User: The middle cysteine of three in a row stands out on a loop of this bacterial CGGC domain protein. What does a nanobody need to fit the surface around it?

Target: MSKLVVVIQCDIVTKRCSGYACMNTFVNRKDTFADYPPDTRFLMMTCGCCCGAGLSAKLENLAKKLKKYGDAKENVTIHFASCIVSDSYHRPPCPFRNYMAQIIERKGYPLVHGTYISRMTEEKRKQGTYHAL

Starting nanobody: QVQLQESGGGLVQPGGSLTLSCAASGYTSYIDMYGWFRQAPGKENEGVAAIVVDTGRTTYADSVKGRFTISRDNAKDTVYLRMNSLKPEDTAIYYCASLAYDDDRDYYYYYWGQGTQVTVSS

Folding the sequences together gives this model.
């Protein structure tokens, strides 16, 4: 089985975000996805609500489905979507990201922080008018 | 677009209680989540509690579960953190945060306040 990228998106953001930018960035092998082979597969899911309340159950379900369909957990890399980890204009990233990262690590998955990179945010960092908390 | 102002911090003895307030102003109708996080000296930011506006669902970090309660006054755009059974390790600057939709940019933003100091010492 080829590699599988799993993007975890903020549950609250999905009220209005379609996830298109994350998928399009992956398909074009841009930003955080630049080094994935062409046959890499893609899956999108949510964090399961704030503080990681549903994340463990979602990852347990993922592991069961991988086994059921003859896939390997070792092929999976998890990305936090930029809505969780990216800081835009002076706002901080999701305050629960470190706790969710611990859950992902304990479940045995490598974690990459981010999907697409905001061009506006990168310009502000270069100009010295922006800093993360 | 959204401004958050924390208040209610101070010095308290171990085992004591304190209630923090966070008043939101500006474009508050698009706020979908409020949260509290804290930063202790020499440590990374730690998420403490969150409340989802639409459902009222609350979540807590393991370190504060059972001691802290987040609540929201819908009529006043104000969020509270009631902290009971305080310990020295709860000493930190506490920040209110919100996740709000920016209609002009069609994009979600996290907003933070300036923070309020909580000190727990004998």
């Amino acid at each position: 089985m080829s590699k599988l990228v799993v993007v975890i998106q903020c549950d609250i953001v999905t009220k209005r975000c379609s996830g298109y930018a994350c998928m399009n960035t992956f398909v074009n092998r841009k930003d955080t996805f630049a080094d994935y082979p062409p046959d890499t597969r893609f899956l999108m899911m949510t964090c399961g609500c704030c503080c990681g309340a549903g994340l463990s159950a979602k990852l347990e379900n993922l592991a069961k489905k991988l086994k059921k369909y003859g896939d390997a957990k070792e092929n999976v890399t998890i990305h936090f979507a930029s809505c969780i980890v990216s800081d835009s204009y002076h706002r901080p990233p999701c305050p629960f990201r470190n706790y969710m990262a611990q859950i992902i690590e304990r479940k045995g998955y490598p974690l990459v922080h981010g999907t697409y990179i905001s061009r506006m945010t990168e310009e502000k960092r270069k100009q010295g008018t922006y800093h993360a908390l | 677009q959204v401004q958050l102002q924390e208040s209610g911090g101070g010095l308290v003895q171990p085992g004591g209680s304190l209630t923090l307030s966070c008043a939101a102003s500006g474009y508050t109708s698009y706020i979908d989540m409020y949260g509290w996080f804290r930063q202790a000296p020499g440590k990374e930011n730690e998420g403490v509690a969150a409340i989802v506006v639409d459902t009222g669902r609350t979540t807590y970090a393991d370190s504060v579960k059972g001691r802290f309660t987040i609540s929201r006054d819908n009529a006043k755009d104000t969020v509270y953190l009631r902290m009971n059974s305080l310990k020295p390790e709860d000493t930190a600057i506490y920040y209110c945060a919100s996740l709000a939709y920016d209609d002009d940019r069609d994009y979600y933003y996290y907003y933070w306040g300036q923070g309020t100091q909580v000190t727990v010492s004998s």

Reply: We can follow replacements in the binder, comparing each trial with the running best, initially the starting design. The structures are model-generated and their binding effects are predictions, with nothing measured. Numbering is sequential along each chain, not by an antibody scheme.

User: What do T59L in CDR2 and Y110L in CDR3 do?

Reply: The predicted effect is negative. T59 hydrogen-bonds to the backbone of target C50, and Y110 rests on target P93, C94 and P95. Leucine offers neither a hydroxyl nor a ring, though the variant's placement is too uncertain to show which matters.

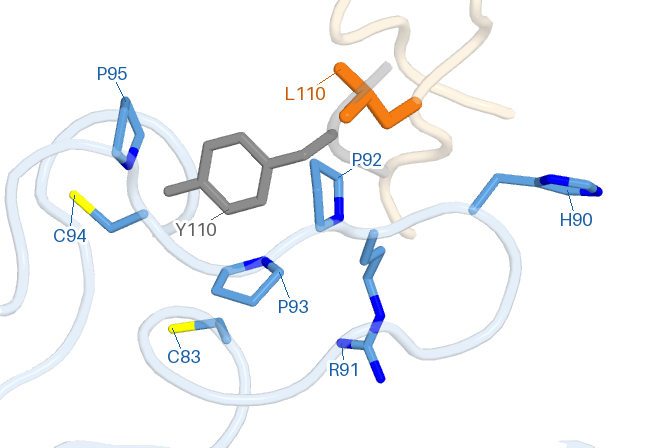
Y110L near target P93, C94 and P95, with the old side chain gray, the new orange and the target blue. In every panel, a dashed line is a polar contact in that particular model; the text follows the consensus of the predictions, so the two can differ.

User: And Y108F with Y110I, both in CDR3?

Reply: The calculation disfavors them. Y108 lies against target V13 and R16. Phenylalanine drops its hydroxyl, while isoleucine removes the ring at 110. No reliable pose emerges to separate these effects.

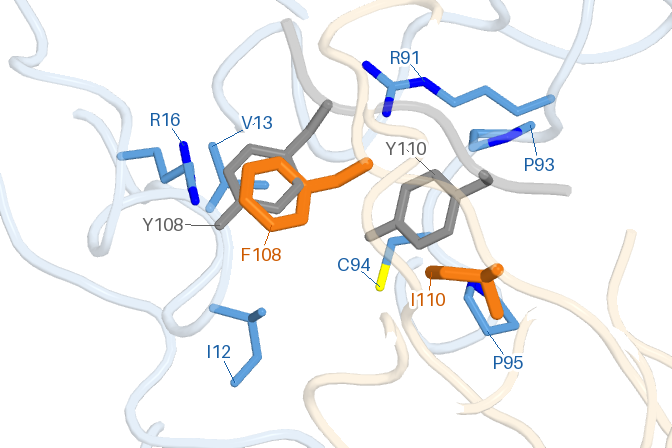
Y108F and Y110I with target V13, R16 and P93 to P95.

User: What about Y101N and R105P in CDR3?

Reply: They are computed to be unfavorable. Y101 leans on target R16, and R105 on target Y89. Shorter side chains may forfeit this packing, and proline restricts the backbone, but the new contacts are uncertain.

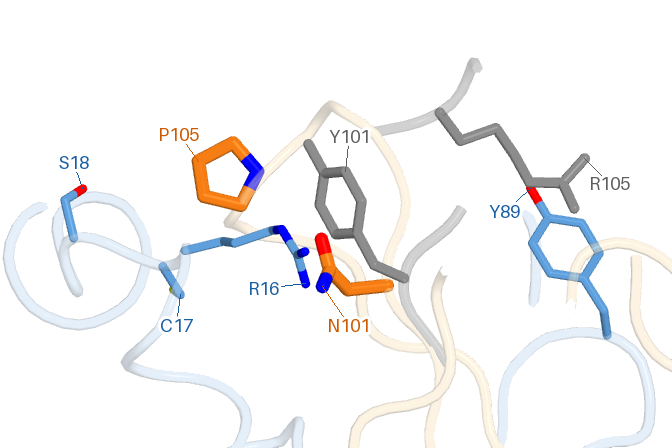
R105P and Y101N, laid onto the earlier pose, with target R16 and Y89.

User: Y109I with Y110K, also in CDR3?

Reply: The predicted effect is strongly negative. Y109 touches target R91, so two contacting rings go at once. Lysine may suit the proline-rich patch poorly, although no dependable structure confirms this.

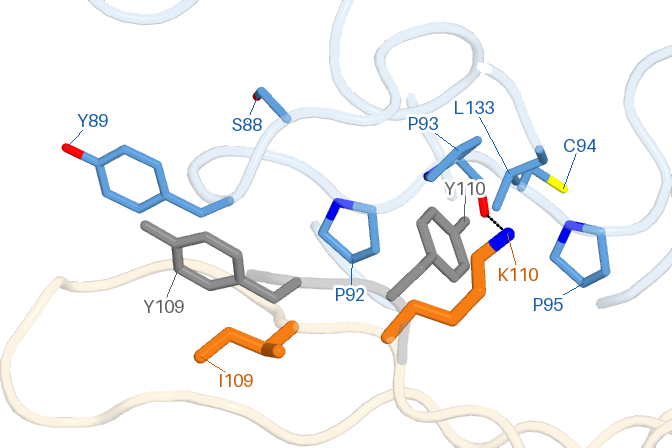
Y110K and Y109I near target Y89 and P92 to P95.

User: How about Y30F in CDR1 with Y101T?

Reply: This pair is disfavored by the calculation, and its pose is unresolved. Y30 has no stable target contact, so suspicion falls on losing the Y101 ring beside target R16.

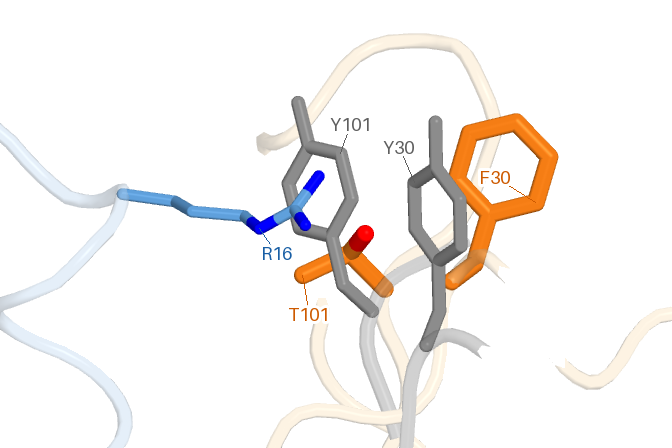
Y101T and Y30F, with target R16.

User: And A50F in CDR2 with Y101N?

Reply: The computed result is unfavorable. Binder A50 touches target C50, and phenylalanine adds bulk there. With Y101 also replaced and no trustworthy pose, that bulk cannot be judged separately.

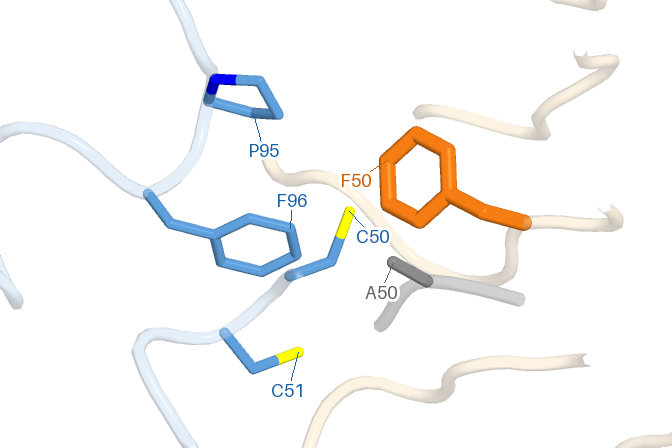
A50F near target C50, C51, P95 and F96.

User: What follows from D32E in CDR1 and Y110F?

Reply: The predicted effect is positive, and this becomes the running best. D32 forms a salt bridge with target K15, while the longer E32 reaches both K15 and R16. F110 keeps a ring on target P95 and now meets R91. The pose also shifts: binder E46 meets target Y99 and Y107 hydrogen-bonds to target D87, while F37 leaves target P95. Either replacement could drive the gain.

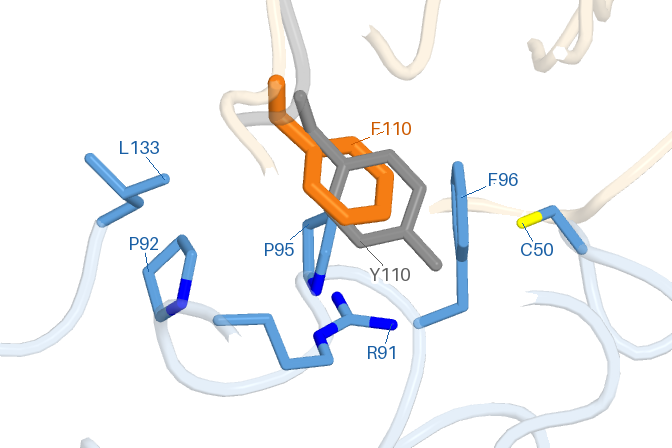
Y110F, with the old binder laid onto the new pose, near target R91, P92 and P95.

User: L99I and Y107K, both in CDR3?

Reply: The calculation favors them, so both carry forward. L99 touches target I12, and I99 adds target C50, perhaps because its branched shape fits this nonpolar spot. K107 stays against target Y89 and H90 but gives up the tyrosine's contacts with target D87, R91 and P92, so any benefit there is unexplained.

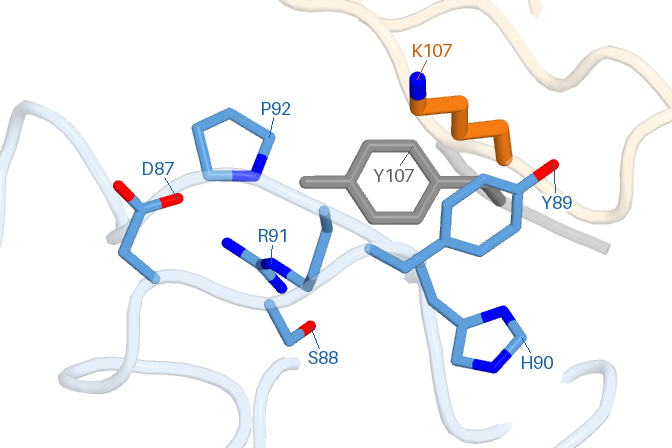
Y107K beside target D87 and Y89 to P92.

User: What about A50F with T59D?

Reply: They are computed to be strongly favorable and join the running best. A50, by now touching target C49, becomes a ring spanning target C50, C51 and F96, plausibly filling a hydrophobic space. D59 trades threonine's backbone hydrogen bond to target G48 and contact with A53 for packing on target C49 and C51. Framework N45 gains a hydrogen bond to the backbone of target P95. A50F's earlier outing had a different partner and background, so context apparently matters.

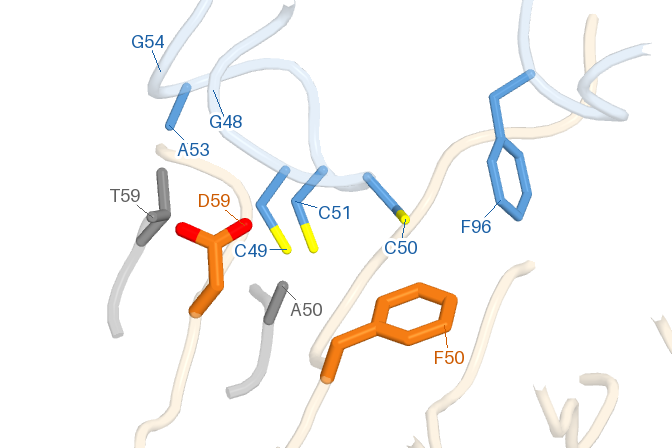
T59D and A50F with target G48 to C51, A53 and F96.

User: Then R57K in CDR2 with I99T?

Reply: The calculation strongly disfavors them. R57 only grazes target D11 and C49, and K57 holds no lasting contact. T99 still meets target I12, but its smaller, polar side chain may suit that neighbor less.

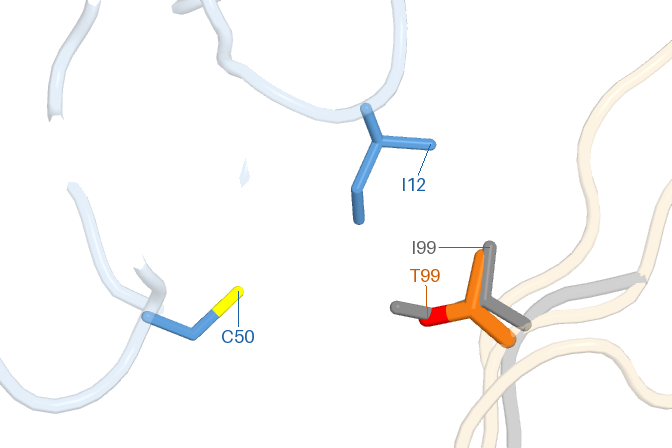
I99T near target I12 and C50.

User: And R57K with I99L?

Reply: The predicted effect is markedly negative. K57 brushes target G48 and C49, and L99 keeps target I12, while binder R105 and D106 lose contacts with target Y89 and H90. Leucine is as hydrophobic as isoleucine, so shape or the shared R57K may be responsible.

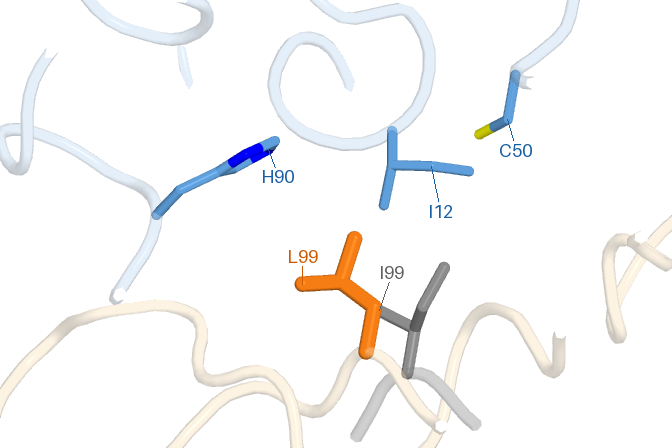
I99L near target I12, C50 and H90.

User: D59T with I99L?

Reply: These two reversions are computed to be very unfavorable. T59 keeps target C51 but loses C49, and L99 still touches target I12. Framework E44 lets go of target N98 and Y99, suggesting that the change spreads across the interface.

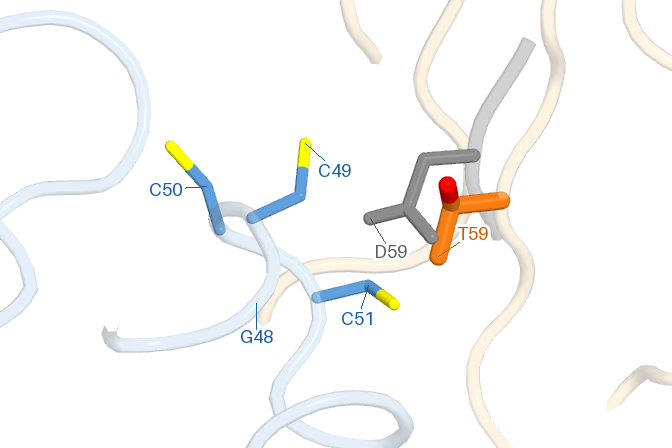
D59T beside target G48 to C51.

User: What do D54R and R57H do in CDR2?

Reply: They are heavily disfavored by the calculation. D54 just reaches target K15, R57 just reaches target D11 and C49, and neither replacement keeps a stable contact. Binder E32 also loses its salt bridge to K15. Slight contacts may still matter through charge, as arginine at 54 could repel that lysine.

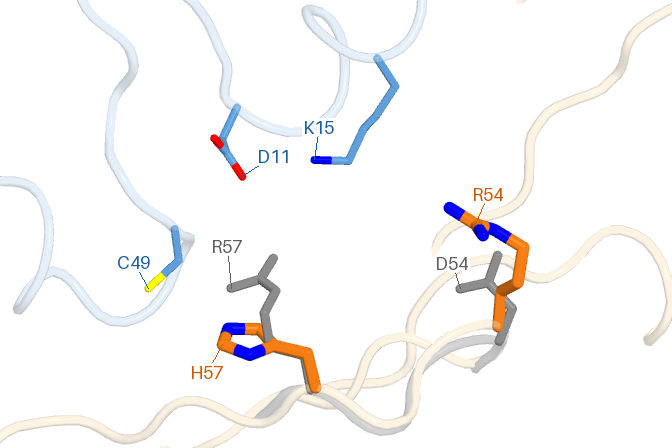
R57H and D54R with target D11, K15 and C49.

User: How do F50L and Y101H fare?

Reply: Their predicted effect is sharply negative. L50 covers the three target cysteines but misses target F96, and N45 loses its hydrogen bond. H101 adds a hydrogen bond to target R16, and binder D103 gains a salt bridge there. These polar gains apparently cannot offset losing the larger rings.

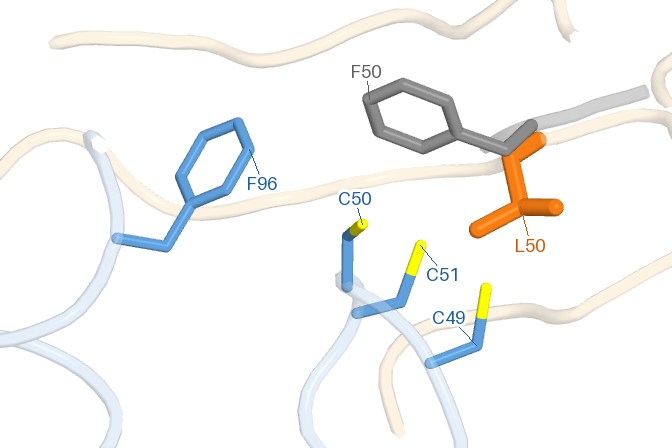
F50L with target C49 to C51 and F96.

User: D59T with F110Y?

Reply: The computed effect is strongly unfavorable. T59 keeps target C49 but loses C51. Y110 stays on target P92 and P95 but leaves R91, and R105 loses its backbone hydrogen bond to target Y89. In both D59T variants threonine touches just one of these cysteines, hinting that aspartate fits better.

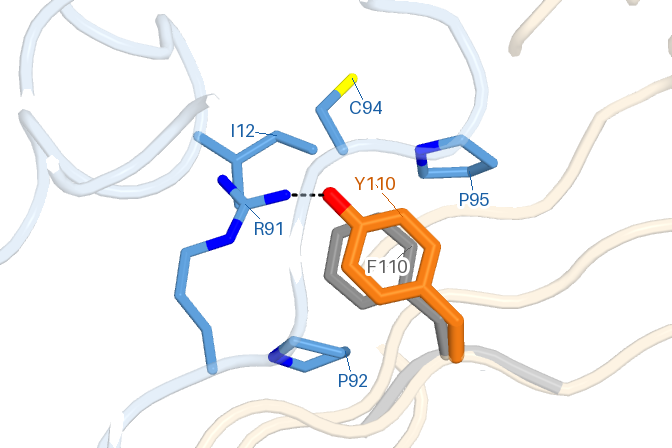
F110Y near target R91, P92 and P95.

User: And E32K with D106G in CDR3?

Reply: The calculation disfavors them by a wide margin. E32 pairs with target K15 and R16, which lysine would probably repel. D106 rests on target H90 and hydrogen-bonds to it through the backbone, and glycine may loosen that loop. The variant has no reliable pose, so both explanations are tentative.

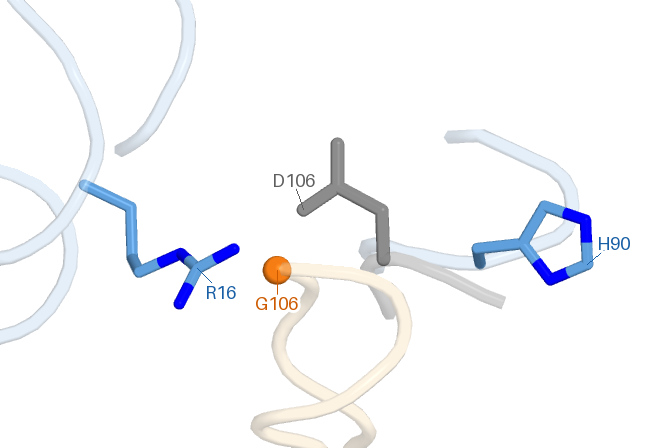
D106G near target R16 and H90.

User: Which design comes out best overall?

Reply: The one carrying D32E, A50F, T59D, L99I, Y107K and Y110F. It is strongly favored over the start by the calculation, and its interface is modelled with confidence.

Final sequence: QVQLQESGGGLVQPGGSLTLSCAASGYTSYIEMYGWFRQAPGKENEGVAFIVVDTGRTDYADSVKGRFTISRDNAKDTVYLRMNSLKPEDTAIYYCASIAYDDDRDKYYFYWGQGTQVTVSS

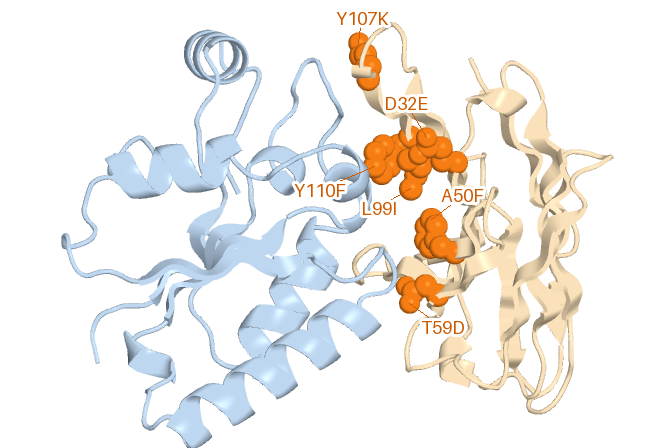
The final complex, with the target pale blue, the binder pale orange and the replaced side chains as orange spheres.

User: So what does this target want from a binder?

Reply: Replacements come in pairs, so individual preferences are inferences. The predictions favor an acid at binder 32 facing target K15 and R16, with Y101 also against R16. Around the target's cysteines they favor phenylalanine at 50, reaching target F96, and aspartate at 59. Isoleucine at 99 suits target I12, and phenylalanine at 110 suits target R91, P92 and P95.

Binder residues 105 to 108 hold target Y89 and H90, partly through backbone hydrogen bonds, while framework residues 44 to 46 supply polar contacts to target P95, N98 and Y99.

The predictions argue against positive charge at 32 or 54, giving up the ring at 110, shrinking F50 or Y101, and replacing R57 merely because its contacts look slight.